# Side-chain replacements in a minibinder against tRNA (cytidine(34)-2'-O)-methyltransferase

The binder covers a surface of tRNA (cytidine(34)-2'-O)-methyltransferase made of two helical stretches and the loops that follow them. The patch is rich in acidic side chains, with alanines and leucines among them.

Target sequence: MNNQTSLHLPFNVVLVEPEIPPNTGSIARLCGATETVLHLVRPLGFSTDDKHLKRAGLDYWHFVDIRYWDSLDQFLAEQAETRLFFFTTKVAASYTEASFHPGDFLIFGKETKGLPKEILQLYHERCYTLPMPNPNIRSLNLAMTAGIVLYEALRQNSK

Starting binder, 74 residues: SSSSDEEEAKEIDNILYSLLGRLGKFWIERAKKAGSGKKPIRELKALYKRAKRRGASKKVENLYNEILAELEAV

Predicted starting complex, target first:
């Protein structure tokens, strides 16, 4: 592993109340492969005990640095100088307009409803979208979204 | 449009007030459990600074000051 472009301060992917195990599983694999810390903000739509993980085929779970939060309020209450970036379909600014630094937090909402309105209001200048020029397609799969954004952040910080 | 802008600003302000109140309770609980308000005060100030940039009203400022006073008393 490692060269001088290796991140001494890993990126952080935050899933707020994720609902669909395969999406979270794919993102866990993504985070493991990229040495990214995965944050899961409860409630989760699935169990994380060993039996449910094995049944869902999530073999990579134990190789990922996973942090749990009891609620979004708990998570937000502990952020003083943290750089937070929120990804939503409800803004115009493209994710490529964001300037990502090592240690940044990339935050994604639940599959059915996205992020709460309070987030979009309080952090509006930190909200970004993945452009979808086809008006008949309103959202992308959560795991695809996380992968695209994380690798843009990694690309910006390579070398 | 001026009237519509004022209505939206009030709705945003109500959202900020509600969020600050919920986080305030969380900060106060953590400060009492830890026996220190130092970390929660930094977190409160960071969030309020952001709320100010969003145009937080006197109502929100008053709530901020109430939460701050409780954290300082720990």
């Amino acid at each position: 592993m490692n060269n001088q472009t290796s991140l001494h301060l890993p990126f952080n992917v935050v899933l707020v109340e994720p609902e669909i195990p395969p999406n979270t599983g794919s993102i866990a694999r993504l985070c493991g492969a990229t040495e990214t810390v995965l944050h899961l903000v409860r409630p989760l739509g699935f169990s994380t005990d060993d039996k449910h993980l094995k049944r869902a085929g999530l073999d990579y779970w134990h190789f990922v640095d996973i942090r749990y939060w009891d609620s979004l309020d708990q998570f937000l209450a502990e952020q003083a100088e943290t750089r937070l970036f929120f990804f939503t379909t409800k803004v115009a600014a493209s994710y490529t307009e964001a300037s990502f630094h090592p240690g940044d937090f990339l935050i994604f909402g639940k599959e059915t409803k996205g992020l709460p309105k309070e987030i979009l209001q309080l952090y509006h200048e930190r909200c970004y979208t993945l452009p979808m020029p086809n008006p008949n397609i309103r959202s992308l799969n959560l795991a695809m979204t996380a992968g695209i954004v994380l690798y843009e952040a990694l690309r910006q910080n390579s070398k | 449009s001026s009237s519509s802008d004022e209505e939206e600003a009030k709705e945003i302000d109500n959202i900020l007030y509600s969020l600050l109140g919920r986080l305030g309770k969380f900060w106060i609980e953590r400060a009492k459990k830890a026996g220190s308000g130092k970390k929660p005060i930094r977190e409160l100030k960071a969030l309020y600074k952001r709320a100010k940039r969003r145009g937080a009203s006197k109502k929100v400022e008053n709530l901020y000051n109430e939460i701050l006073a409780e954290l300082e008393a720990v």

Binder helix 1 runs from target K117, E118, Q121 and L122 across to target D73, Q74, A77 and E78. Binder helix 2 meets target E78 and A80 at one end and target Q121 through R126 at the other.

All structures and binding effects here are computed, not measured. Each round makes one replacement in the reference, the best design so far.

## Round 1: L23Y

Q: Binder L23, in helix 1, rests against target D73. How does tyrosine fare in its place?

A: The variant is a poorer predicted binder, and the starting design remains the reference. It cannot be placed reliably on the target, so its contacts are unknown. The rigid aromatic ring may be too bulky for the space that leucine fills.

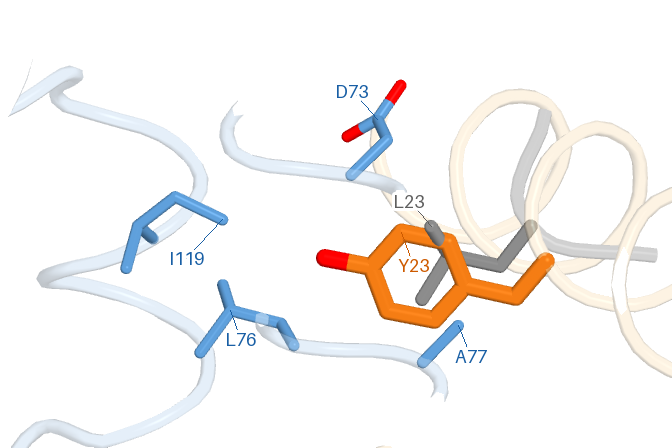
L23Y is shown with the old side chain in gray, the new one in orange, and target D73, L76, A77 and I119 in blue. In every panel, a dashed line is a polar contact in that particular model; some don't hold up in repeat predictions, and the text doesn't count them.

## Round 2: I12Y

Q: Early in helix 1, binder I12 touches target Q121. What happens when it becomes tyrosine?

A: The replacement is predicted to weaken binding, so I12 stays. No trustworthy model of the complex emerges. One possibility is that a compact aliphatic group fits beside target Q121 more easily than a long ring with a polar tip.

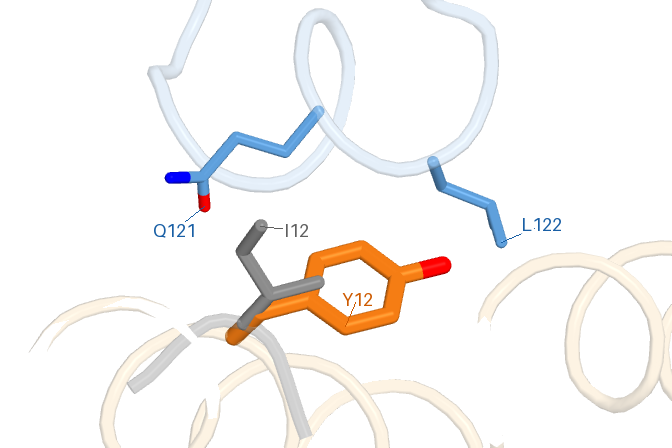
I12Y is shown with target Q121 and L122.

## Round 3: L23N

Q: Asparagine is close to leucine in size but ends in an amide. What does it do in place of binder L23, against target D73?

A: It makes a far poorer predicted binder and is dropped. The binding arrangement is uncertain, leaving only general chemistry as a guide. Asparagine offers less nonpolar surface than leucine and is less inclined to form a helix, and either could matter.

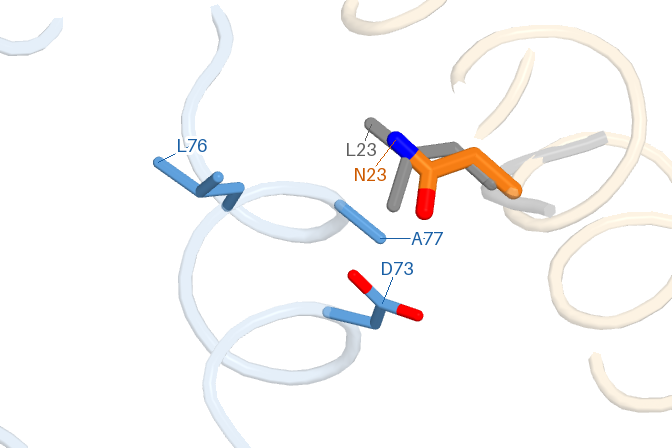
L23N is laid onto the earlier design's pose, beside target D73, L76 and A77.

## Round 4: L23K

Q: Binder L23 contacts an acidic residue, target D73. What is the effect of a positively charged lysine here?

A: Binding is predicted to weaken greatly, and the reference keeps leucine. With no dependable pose, there is no evidence of a salt bridge. Together with tyrosine and asparagine, this suggests that the position needs a medium-sized nonpolar group, despite the charge next door.

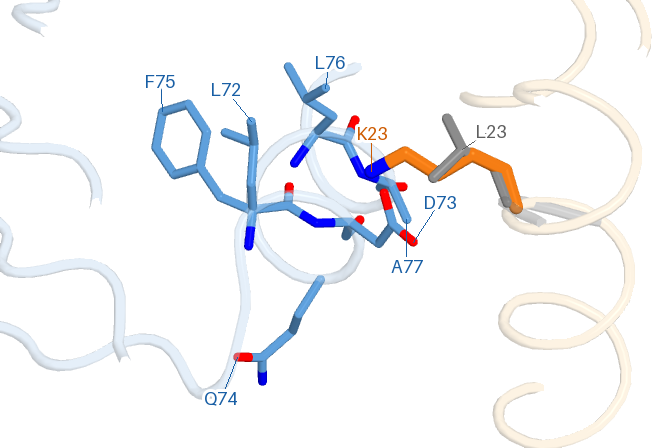
L23K is overlaid on the earlier design's pose, with target L72 through A77.

## Round 5: R54Y

Q: Binder R54, in helix 2, hydrogen-bonds to both the backbone and the side chain of target Q121. How does tyrosine compare?

A: Predicted binding is about the same, and the reference stands. Y54 only grazes target Q121, L122 and E125. Elsewhere, binder I12 loses its contact with target Q121, while binder R50 gains a hydrogen bond to the backbone of target L122. That new bond may offset the losses.

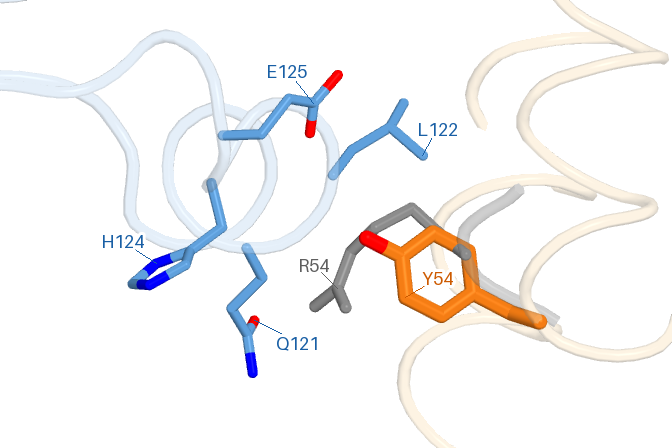
R54Y is shown with target Q121, L122, H124 and E125.

## Round 6: I15M

Q: In helix 1, binder I15 lies against target K117, E118 and Q121. What follows from a change to unbranched methionine?

A: The result is a better predicted binder, which becomes the reference. M15 still touches target K117 and E118 but no longer Q121, so added contacts do not explain the gain. Its flexible chain may settle more comfortably along the carbon stems of those charged residues, and methionine also tends to favor helices more than isoleucine does.

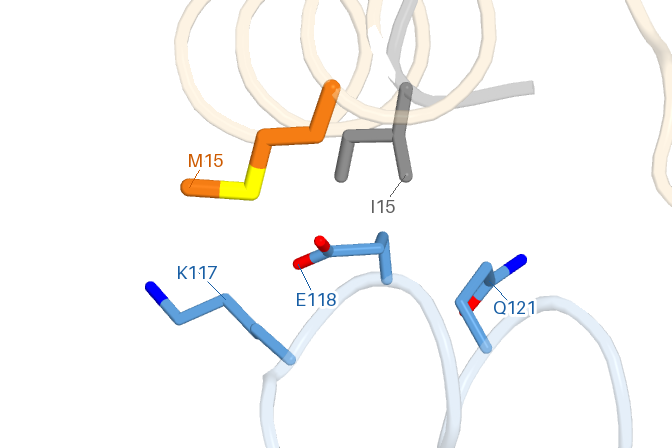
I15M is shown with target K117, E118 and Q121.

## Round 7: R54D

Q: In the reference, binder R54 hydrogen-bonds to target Q121 and leans on both Q121 and H124. What does a short, acidic aspartate do here?

A: It is predicted to weaken binding and is not kept. D54 retains a hydrogen bond to the side chain of target Q121 but loses the backbone bond and the packing, while binder R30 gains contact with target E78. Since bulky tyrosine is tolerated, lost reach is a plausible cause, perhaps along with negative charge near target E125.

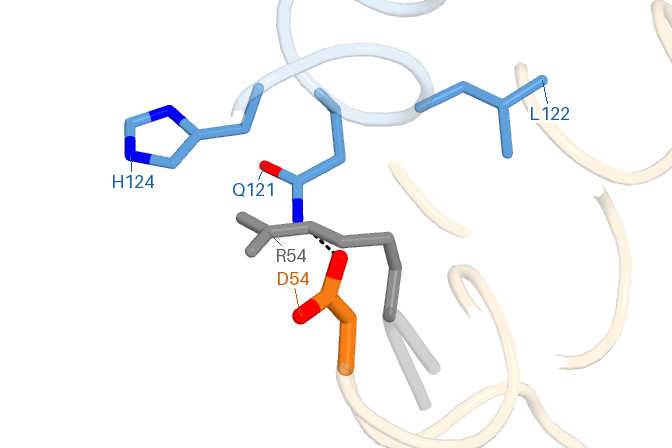
R54D is shown with target Q121, L122 and H124.

## Round 8: R50W

Q: Binder R50, in helix 2, lies across target L122 and Y123 and forms a salt bridge with E125, close to the like charge of target R126. How does tryptophan fare?

A: This is a far poorer predicted binder, so R50 stays. The model gives no convincing placement for it. Tryptophan cannot form the salt bridge, and its broad ring may not fit where the slender arginine lies.

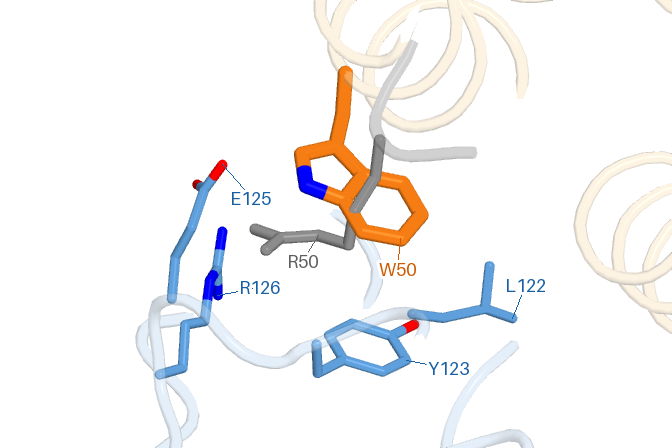
R50W is shown with target L122, Y123, E125 and R126.

## Round 9: F26T

Q: The ring of binder F26, in helix 1, covers target D73, Q74 and A77. What happens with threonine?

A: Predicted binding weakens, and the reference is unchanged. T26 reaches only target A77. Binder L19 gains contact with target L122 and binder R30 forms a salt bridge with target E78, but these apparently do not make up for the ring's broad coverage of the target helix.

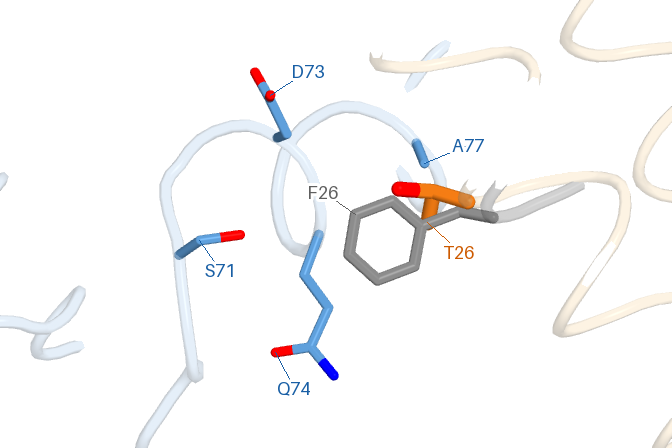
F26T is shown with target S71, D73, Q74 and A77.

## Round 10: R30M

Q: In the reference, binder R30 of helix 1 only brushes target A77 and E78. What is the effect of uncharged methionine?

A: There is little change in predicted binding, and R30 is retained. M30 settles against target E78. A long neutral chain seems to serve about as well as a charged one, suggesting that the charge contributes little in this reference.

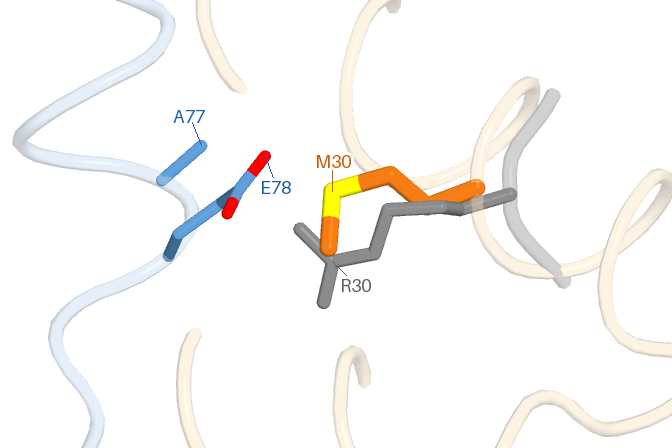
R30M is shown with target A77 and E78.

## Round 11: L47I

Q: Binder L47, in helix 2, makes a nonpolar contact with target L122. How does its isomer isoleucine compare?

A: The replacement is predicted to strengthen binding, and it joins I15M in the reference. I47 touches the same target L122, so the contacts alone give no explanation. Moving the branch closer to the backbone may improve the fit against that leucine or between the binder's own helices.

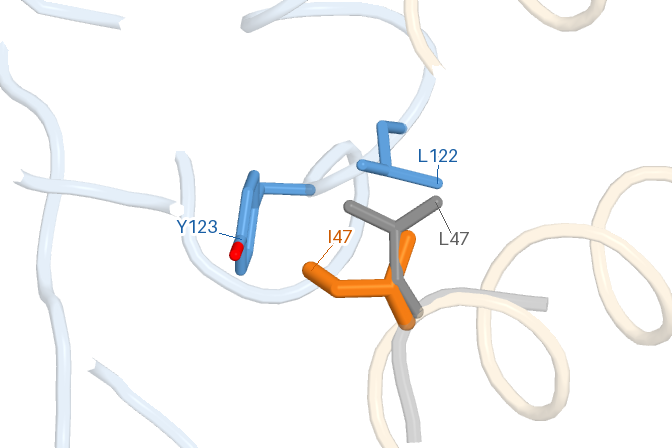
L47I is shown with target L122 and Y123.

## Round 12: R54L

Q: Binder R54 still hydrogen-bonds to target Q121 and rests on Q121 and H124. What does nonpolar leucine do there?

A: Leucine gives a poorer predicted binder and is set aside. L54 contacts target Q121 and L122 without hydrogen bonds, and binder R30 gains a salt bridge with target E78. Arginine and tyrosine both extend to the target loop at H124 or E125, whereas leucine and aspartate do not, so length may be what matters.

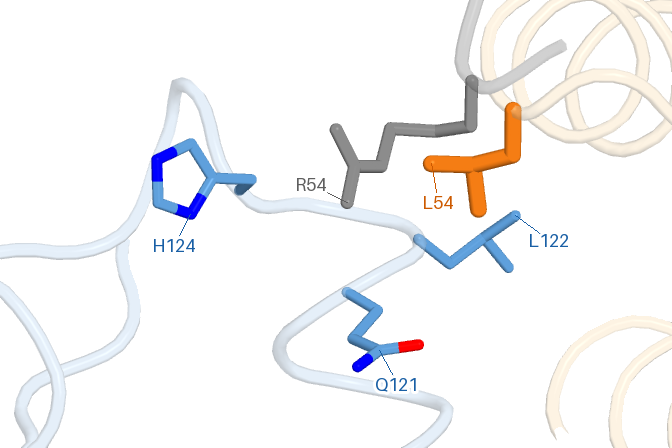
R54L is shown with target Q121, L122 and H124.

## Round 13: F26P

Q: In the current reference, binder F26 sits against target D73 and Q74. How does proline fare?

A: A large weakening of binding is predicted, and F26 stays. P26 makes no consistent contact with the target, although binder R30 and E43 pick up contacts with target E78 and A77, respectively. Proline removes the aromatic surface and also lacks the backbone NH that a helix uses, which probably explains why it costs more than threonine.

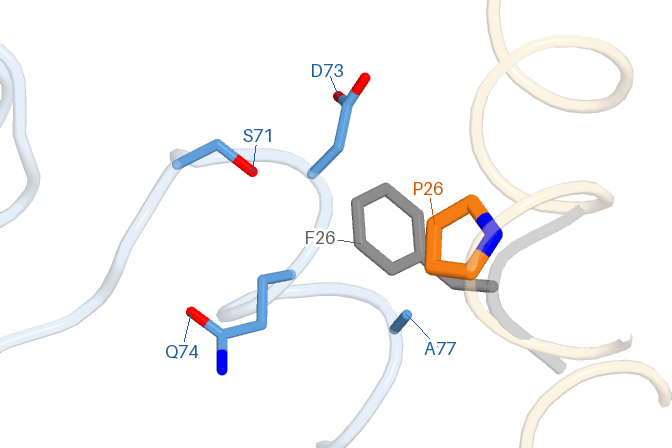
F26P is shown with target S71, D73, Q74 and A77.

## Round 14: L16V

Q: Binder L16, in helix 1, presses on target L122. What happens with valine, one carbon smaller?

A: The variant is a poorer predicted binder, so L16 is kept. V16 touches target E118 as well as L122, but helix 2 loses contacts: binder A46 leaves target A80, and binder I47 leaves target L122. Binder R54 also trades its bond to the side chain of target Q121 for one involving backbone. The shorter residue may shift how the whole binder sits.

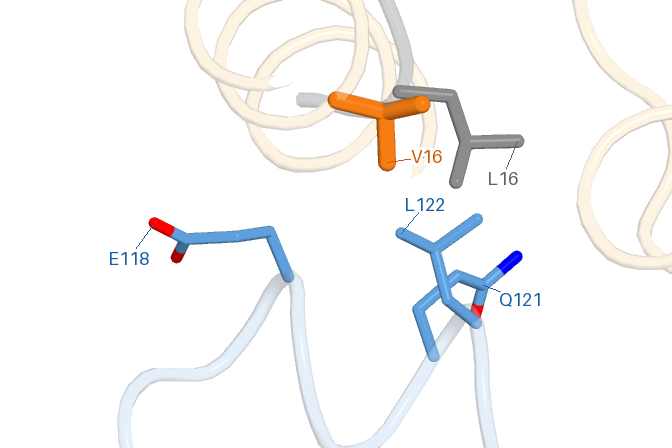
L16V is shown with target E118, Q121 and L122.

## Round 15: R53K

Q: Binder R53, in helix 2, forms a salt bridge with target E125. How does lysine, with the same charge, compare?

A: Predicted binding is essentially level, and the reference keeps arginine. K53 has no lasting contact with the target. The lost bridge therefore seems dispensable, perhaps because binder R50 also pairs with target E125.

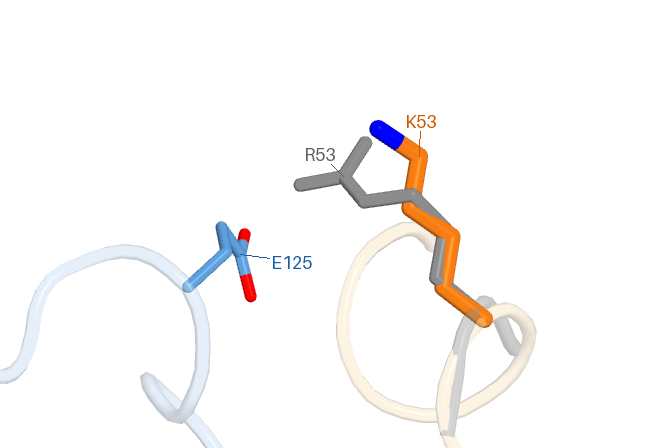
R53K is shown with target E125.

## Round 16: R50E

Q: Binder R50 rests on target L122 and Y123, paired with acidic E125 and near basic R126. What does reversing its charge do?

A: Glutamate is predicted to weaken binding sharply and is dropped. E50 lies against target H124 and E125, putting like charges together where the salt bridge was. Binder M15 loses target K117 and binder A46 loses target A80, while binder R30, I47 and R54 gain contacts with target E78, Y123 and H124, respectively. Read alongside tryptophan, this suggests that arginine's packing and pairing outweigh any repulsion from target R126.

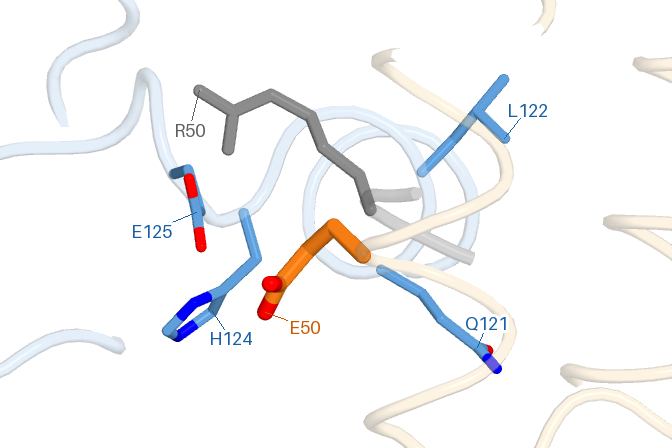
R50E is shown with the old binder laid onto the new pose, beside target Q121, L122, H124 and E125.

## Round 17: E43Q

Q: Binder E43, in helix 2, touches target E78 and A80. What is the effect of glutamine, similar in shape but neutral?

A: It yields a far better predicted binder, which becomes the reference. Q43 hydrogen-bonds to the backbone of target E78 and lies against A80 and E81. Binder R30 and K39 gain salt bridges with target E78, and binder I47 now reaches target A80. The likely reason is that the amide removes a negative charge from an acidic neighborhood and supplies a hydrogen-bond donor that glutamate lacks.

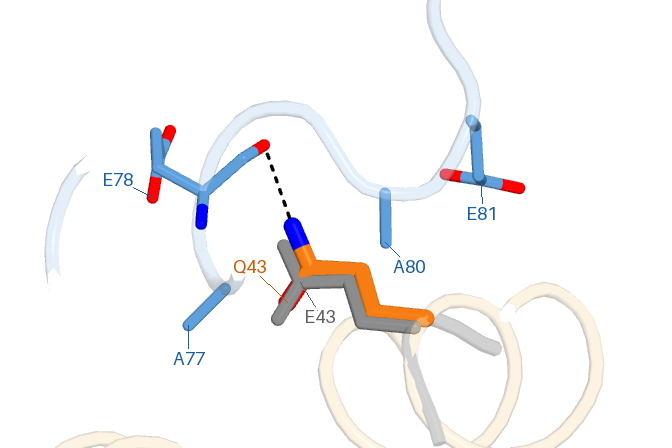
E43Q is shown with target A77, E78, A80 and E81.

## I15M+E43Q+L47I

The best design of the series carries I15M+E43Q+L47I and is a far better predicted binder than the start, with a confidently modelled interface.

Final sequence: SSSSDEEEAKEIDNMLYSLLGRLGKFWIERAKKAGSGKKPIRQLKAIYKRAKRRGASKKVENLYNEILAELEAV

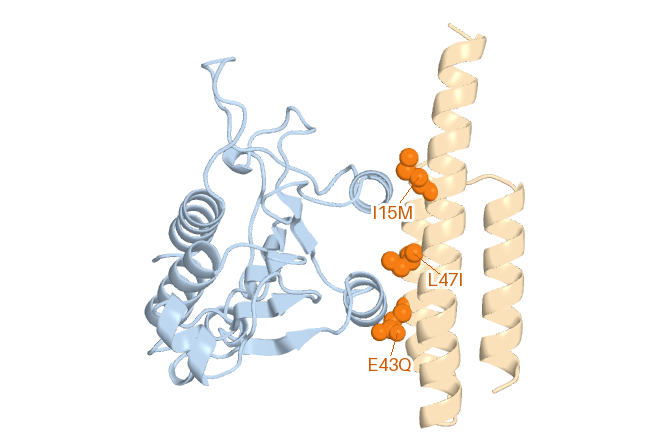
The whole final complex is shown with the target in pale blue, the binder in pale orange, and the side chains of I15M+E43Q+L47I as orange spheres.

## What this target wants from a binder

The predictions favor closely fitted nonpolar side chains over both target helices. Around target L122, they prefer leucine to valine at binder position 16 and isoleucine to leucine at 47, with methionine at 15 along target K117 and E118. Over target D73, Q74 and A77, they favor leucine at binder position 23 and phenylalanine at 26. Binder L19, R22 and W27 also contact the target, but no replacement tests them.

Along helix 2, the predictions favor a neutral hydrogen-bond donor at binder position 43, facing target E78 and E81, and arginine at 50, pairing with target E125. Binder position 54 appears to need a long side chain, either arginine or tyrosine. Positions 30 and 53 look more forgiving, as they tolerate methionine and lysine, respectively.

The binder choices to avoid, according to the predictions, are tyrosine at 12 or 23, asparagine or lysine at 23, threonine and especially proline at 26, tryptophan at 50, leucine at 54, and an acidic side chain at 43, 50 or 54.